# Design review: a nanobody against a DUF6953 family protein

The starting design is a 120-residue nanobody that sits across helices and strands of its target, a DUF6953 family protein from Pseudomonadota. All structures and binding effects described here come from computation, not experiment.

Target: MKATASDAAAWMKNFIESNAILYQEVAVGEIIRQFGDHLSTVNSNGNLAISAAVLKVFNTITGNDVVWVRSERMWRKRQPYDSPGRQQP

Starting design: QVQLQESGGGLVQAGGSLRLSCAASGSIFGIVYMGWYRQAPGKEREQVAGIKRSRFLKYADSVKGRFTISRDNDTVYLQMNSLKPEDTAVYYCAARAFGRGRGGGIAKYWGQGTQVTVSS

Co-folded model of the target and the binder:
Amino acid sequence: MKATASDAAAWMKNFIESNAILYQEVAVGEIIRQFGDHLSTVNSNGNLAISAAVLKVFNTITGNDVVWVRSERMWRKRQPYDSPGRQQP
Amino acid sequence: QVQLQESGGGLVQAGGSLRLSCAASGSIFGIVYMGWYRQAPGKEREQVAGIKRSRFLKYADSVKGRFTISRDNDTVYLQMNSLKPEDTAVYYCAARAFGRGRGGGIAKYWGQGTQVTVSS
């Protein structure tokens, strides 16, 4: 049975809960290794990225509690100093 | 570590064809994606074509129908047909592979580049 986008998204959420920080490149590597290549994509810059389907579920199940830090290319739990929204500089 | 060696570049007249090759060596079993990028003078490097281990193919719009990427074991090829002067660039082979150990992310590897020159 092929792993689903929900399987990978749940892994991402649990990783952040256990490790505080999830770098995008770590996430891409582990998702491919554990769940399969079909849950990855190649973005317009030619880099491997997490599929849109996985990110959609991940964003839904983590809501406002997890933020994307653009400068660090990582996700972490929201902090009191964060701006509104999921995207942080 | 992964080492990449390009070959097959050169000078060709517009309308002609070239076949680029990129041989991978080293820790090749971790490679999940290979592709070709190009950089013309004064321009940013752009993706040309790529192939995932699962055989998914990706092409830049500017080369669709003229270029074909393929893979045979640890070597990736770029067949370039109907070449135009605007295809003139240094072509780089690239690989994406698991980093060292679990949780090591995706590492990027580049070849040295091979010059393709298309004269009109």

Numbering is sequential along each chain, with no antibody scheme applied. In the binder's CDR1, Y33 rests on target V42 and L48. In CDR2, K52 and S54 hydrogen-bond around target D37. CDR3 stretches from the target helix bearing G29, E30 and R33 to target N47 and L48, while framework residues Y37 and Q47 meet target G46. Each trial changes the template, meaning the best design so far, and is compared with it.

## Trial 1: K52T + G103I

Binder K52 hydrogen-bonds to the backbone of target D37 and S40 and touches V42. The backbone of binder G103 bonds to target E30.

Together, the changes are expected to hurt, and the template stays. The variant has no reliable pose. Threonine is probably too short to make the lysine's bonds, but either change could be responsible.

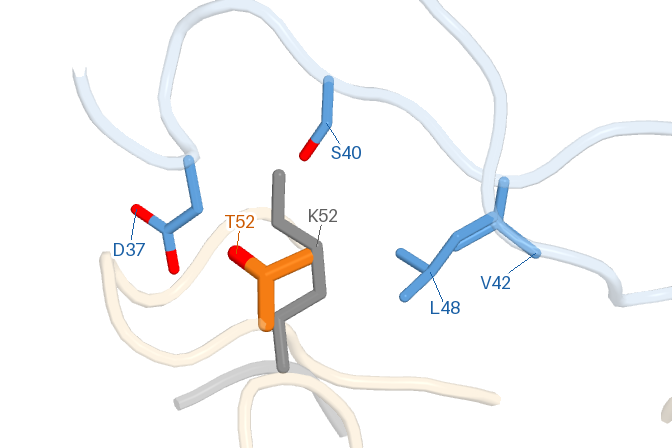
K52T near target D37, S40, V42 and L48, with the old side chain gray, the new one orange and target residues blue. The close-ups each come from a single predicted structure, whose polar contacts are dashed; the text follows the consensus of the predictions, so the two can differ.

## Trial 2: S54Q + F98M

Binder S54 bonds to target D37 through both backbone and side chain, and binder F98 lies against target G29, I32 and R33.

The modelled interaction gets weaker, so neither change is kept. Placement is uncertain. Glutamine may overshoot D37, or flexible methionine may cover the helix less well than a ring.

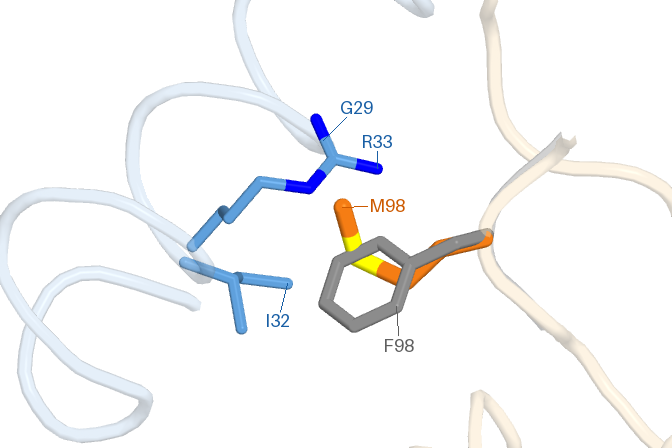
F98M laid onto the template's pose, beside target G29, I32 and R33.

## Trial 3: S54K + G101W

These changes replace binder S54, a hydrogen-bond partner of target D37, and binder G101, which only grazes target R33.

The modelled interface deteriorates and the pair is dropped. Without a dependable pose, the cause is open: lysine's charge may not make up for serine's fit, or tryptophan may constrain CDR3.

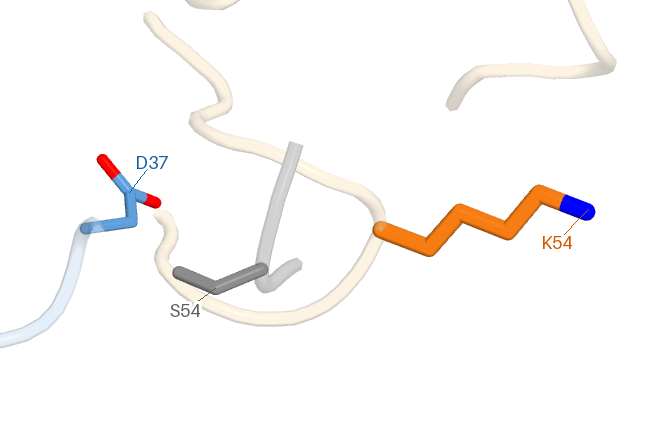
S54K laid onto the template's pose, beside target D37.

## Trial 4: Y33D + F98V

Binder Y33 covers target V42 and L48, while binder F98 covers target G29, I32 and R33.

Replacing both rings is expected to hurt, and the template keeps them. No clear pose emerges. Aspartate would bring charge to a nonpolar patch and valine would offer less surface, though their effects cannot be separated.

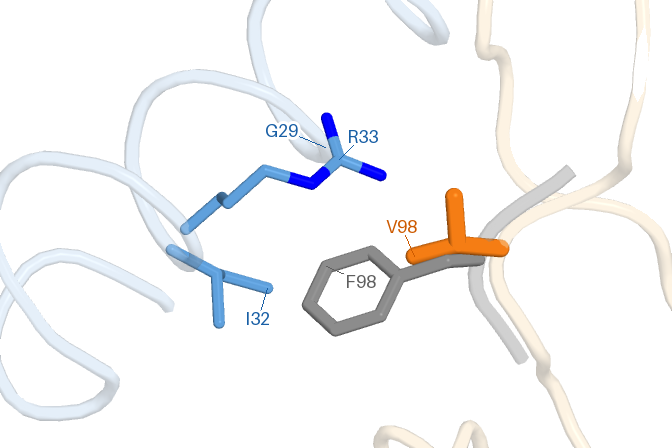
F98V laid onto the template's pose, with target G29, I32 and R33.

## Trial 5: G103Y

In CDR3, G103 meets target E30 through a backbone hydrogen bond.

With tyrosine here, the modelled interaction gets much stronger, and this variant becomes the template. Y103 trades that bond for packing against target F15, V26 and E30, and binder K52 gains a further hydrogen bond to target S40. The likely benefit is that the ring buries a largely hydrophobic patch that glycine leaves uncovered.

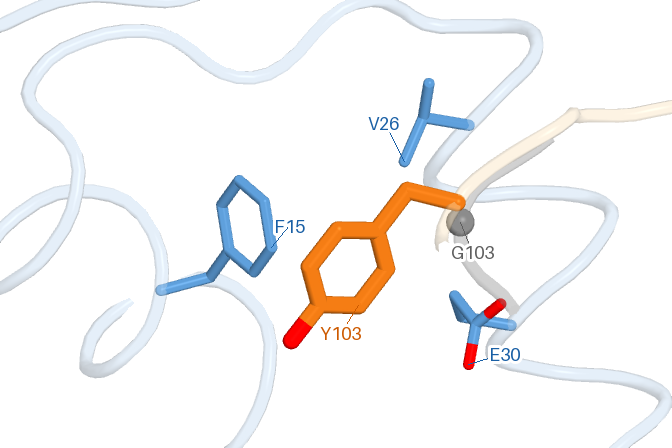
G103Y with target F15, V26 and E30.

## Trial 6: I106L

In the new template, CDR3 residue I106 sits against target G29 and L48.

The modelled interface deteriorates, so isoleucine stays. Leucine keeps both contacts and adds target V28, and binder V32 now meets target I32, but binder R96 loses its hydrogen bond to target N47. The different branching may shift the loop at a cost that the extra packing does not repay.

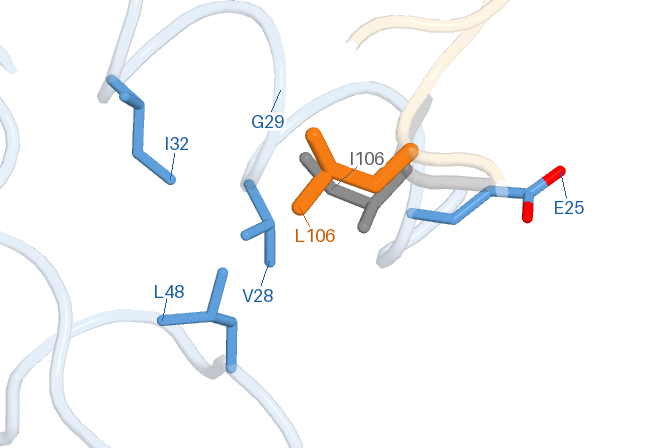
I106L among target E25, V28, G29, I32 and L48.

## Trial 7: K58N + R96L

K58, in CDR2, now only brushes target V42 and N43. R96, in CDR3, hydrogen-bonds to target N47 and leans on L48.

The pair is expected to help, and both changes enter the template. N58 settles against target V42, and L96 against target N47 and L48. Compact side chains may suit this partly nonpolar surface better than long, charged ones, even at the price of a hydrogen bond. Neither change can be credited alone.

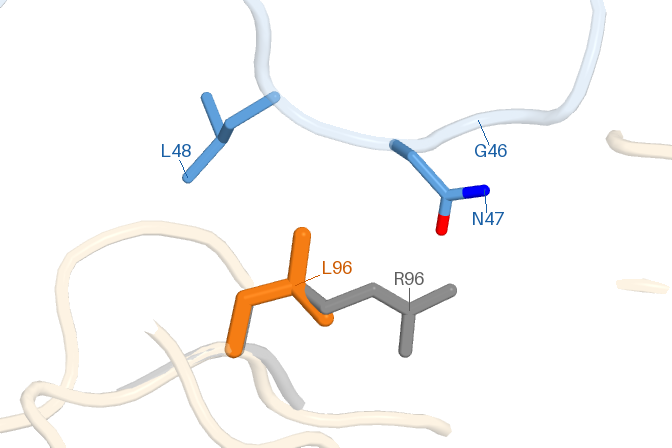
R96L beside target G46, N47 and L48.

## Trial 8: K52G + N58K

Binder K52 lies against target D37 and bonds to the D37 and S40 backbones and the S40 side chain. Binder N58 touches target V42.

The modelled interaction gets much weaker, and the template is unchanged. The pose is unreliable, but glycine cannot supply the lysine's side-chain bonds, a plausible cause. Restoring lysine at 58 may add to the loss.

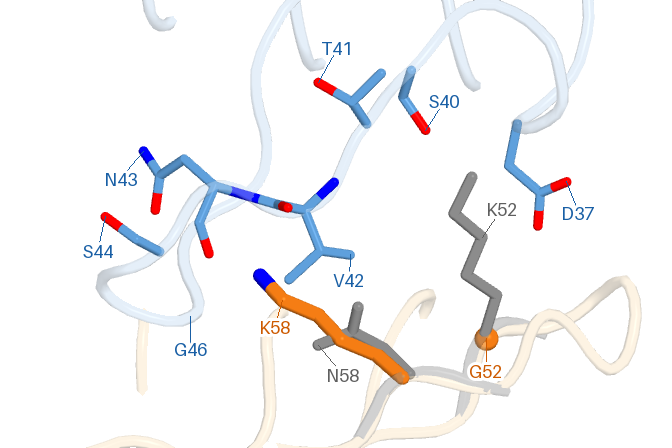
K52G + N58K laid onto the template's pose, near target D37, S40, V42 and N43.

## Trial 9: K52L

This trial changes only binder K52, with its hydrogen bonds to target D37 and S40.

The modelled interface deteriorates sharply, and lysine is retained. Leucine still touches target D37 but makes none of those bonds. This suggests that the lysine's value lies mainly in its amino group, which can donate to several target oxygens.

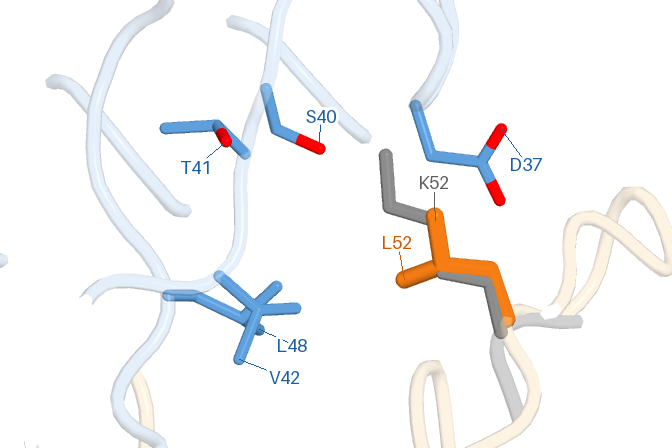
K52L with target D37, S40, T41, V42 and L48.

## Trial 10: N58F + Y103N

Binder N58 contacts target V42, and binder Y103 spans target F15, V26 and E30.

The combination is expected to hurt considerably and is set aside. The variant cannot be placed with confidence. Losing the ring at 103 is a likely cause, given trial 5, although phenylalanine may also crowd position 58.

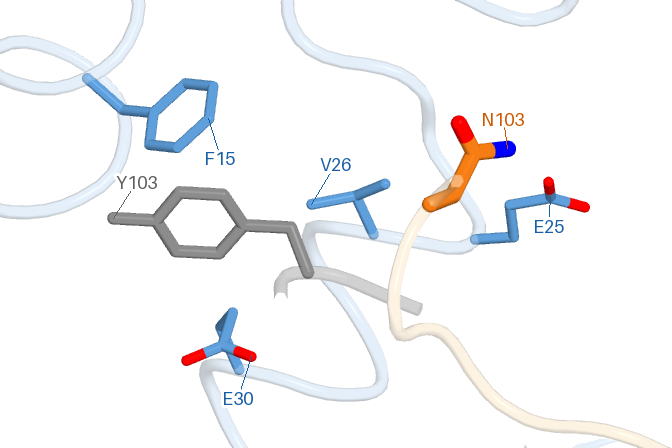
Y103N laid onto the template's pose, with target F15, E25, V26 and E30.

## Trial 11: Y103W

A larger aromatic replaces binder Y103, which rests on target F15, V26 and E30.

The modelled interaction is essentially unchanged, so tyrosine remains. Tryptophan contacts the same residues. The patch appears to accept either ring, with no evident reward for extra size or need for the tyrosine hydroxyl.

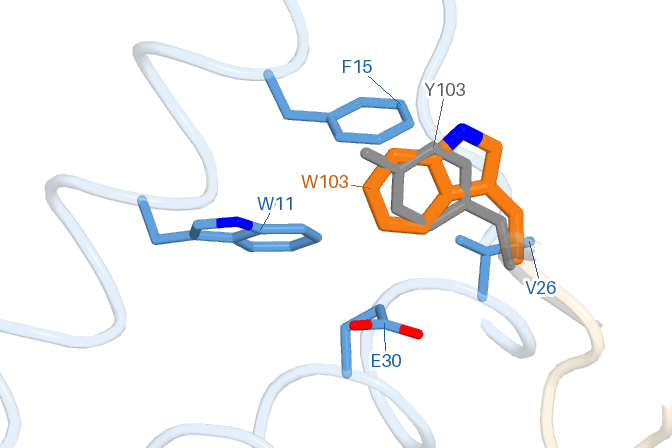
Y103W with target W11, F15, V26 and E30.

## Trial 12: R53K

R53, in CDR2, makes only glancing contact with target D37.

The modelled interface holds about level, and the template keeps arginine. Lysine touches D37 just as lightly. Both side chains are long, flexible and positive, which probably makes them interchangeable here.

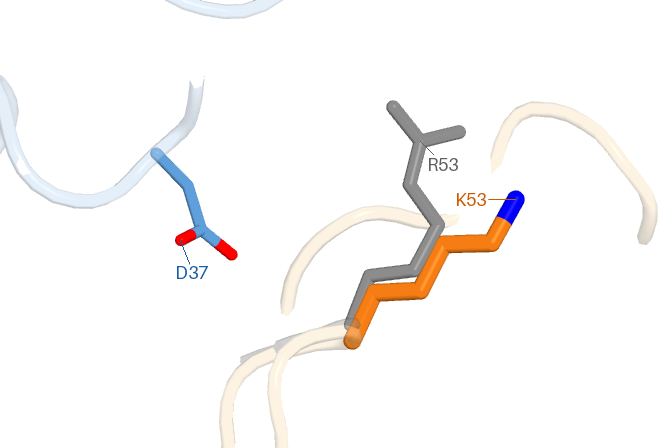
R53K beside target D37.

## Trial 13: R53Y

Binder R53, at the fringe of target D37, now becomes a neutral aromatic.

The modelled interaction gets far weaker, and the change is discarded. Tyrosine still skims D37, while binder N58 loses its packing on target V42. The local contacts do not explain so large an effect. Lost attraction to the aspartate or a shift in CDR2 might.

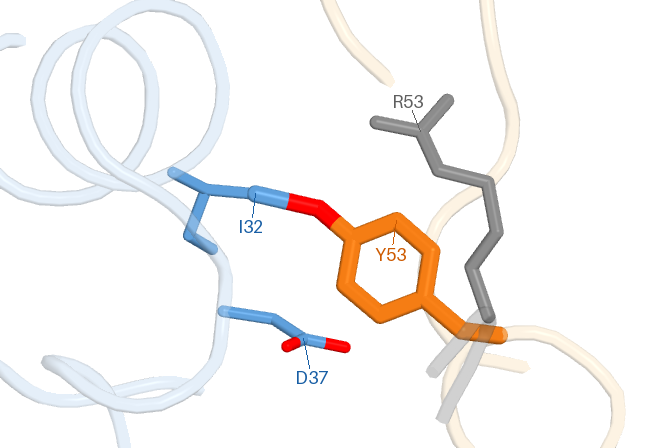
R53Y with target I32 and D37.

## Trial 14: V32F

Binder V32, in CDR1, nestles against target I32.

Phenylalanine is expected to hurt badly, so valine stays. There is no trustworthy pose to inspect. Since both residues are hydrophobic, the likeliest explanation is too little room for the ring.

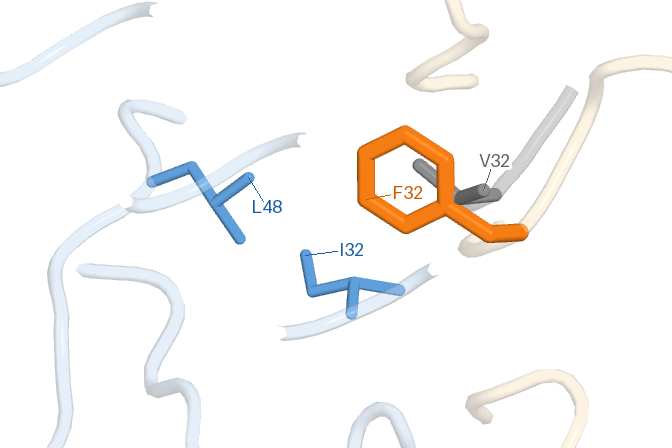
V32F with target I32 and L48.

## Trial 15: K52F + S54H

Binder K52 hydrogen-bonds to target D37 and S40, and binder S54 to target D37.

With rings at both positions, the modelled interface deteriorates greatly, and neither is adopted. The new contacts are uncertain. Phenylalanine's side chain cannot donate hydrogen bonds, in keeping with the K52L result, and histidine may be too bulky for the serine's place.

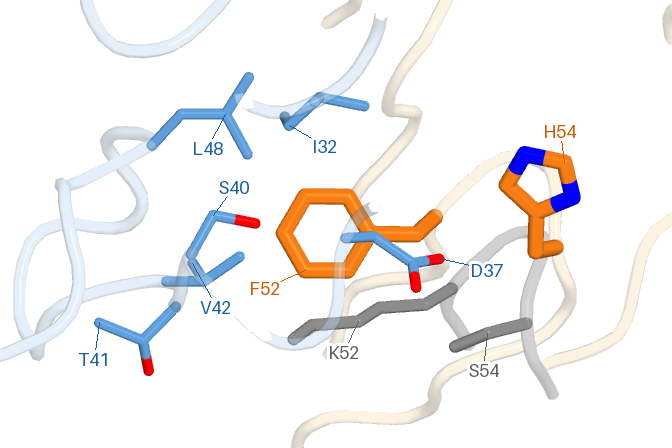
K52F + S54H near target I32, D37, S40 and V42.

## Trial 16: R53D + L96F

Binder R53 lightly touches target D37, and binder L96 lies on target N47 and L48.

The modelled interaction gets much weaker, leaving the template as it is. No convincing pose results. Aspartate could repel target D37, and phenylalanine could overfill the leucine's space, but the trial does not distinguish these.

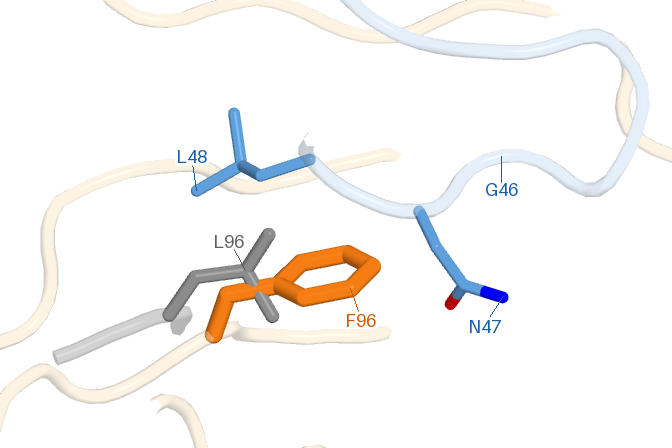
L96F with target G46, N47 and L48.

## Trial 17: L57T + G101R

Neither L57 in CDR2 nor G101 in CDR3 has a consistent target contact in the template.

The modelled interface improves, and both changes are carried forward. Neither new residue engages the target steadily, and binder I106 loses its contact with target L48, so contacts do not account for the gain. An indirect effect of either change on loop shape is possible.

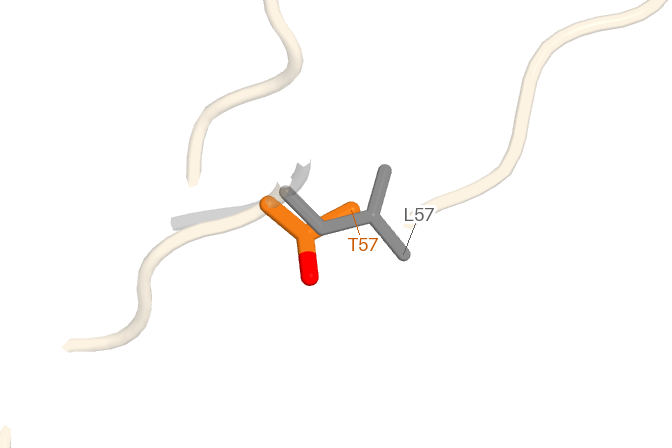
L57T, with no target residue near enough to draw.

## The design with L57T + K58N + R96L + G101R + G103Y

The best design overall combines the changes from trials 5, 7 and 17. Its modelled interaction is much stronger than the starting design's, and its interface is predicted with confidence.

Final design: QVQLQESGGGLVQAGGSLRLSCAASGSIFGIVYMGWYRQAPGKEREQVAGIKRSRFTNYADSVKGRFTISRDNDTVYLQMNSLKPEDTAVYYCAALAFGRRRYGGIAKYWGQGTQVTVSS

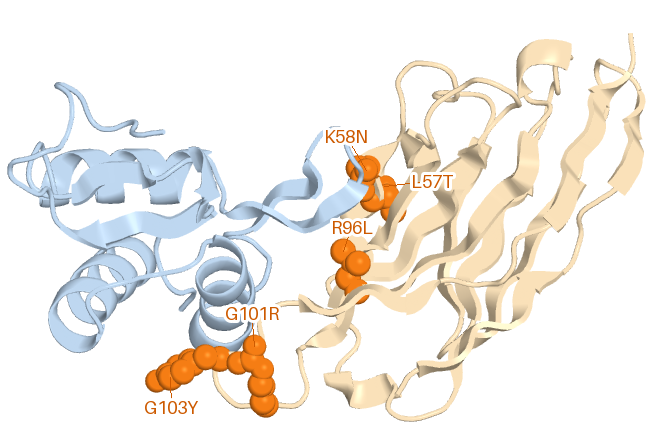
The whole final complex, with the target pale blue, the binder pale orange and side chains that differ from the start as orange spheres.

## What this target wants from a binder

The predictions favor an aromatic residue at binder position 103, covering target F15, V26 and E30. Tyrosine gives a large predicted gain by itself, and tryptophan does about as well.

They also favor a polar anchor at target D37 and S40. Binder K52 supplies hydrogen bonds that leucine cannot replace, and S54 adds its own, though it is only ever changed in pairs. Binder position 53 does best with arginine or lysine despite its light contact.

Elsewhere, the modelled interface relies on close packing: binder V32 on target I32, Y33 on target V42 and L48, F98 on target I32 and R33, and I106 on target G29. Binder N58 and L96 are favored jointly over lysine and arginine along target V42, N47 and L48. Binder Y37 and Q47 at target G46, and K108 at target N47, complete the site but are untested. Binder T57 and R101 are favored as a pair, for unclear reasons.

The predictions argue against removing the amino group at binder position 52, placing a ring at 32 or 53, or assuming that a swap as mild as I106L is harmless.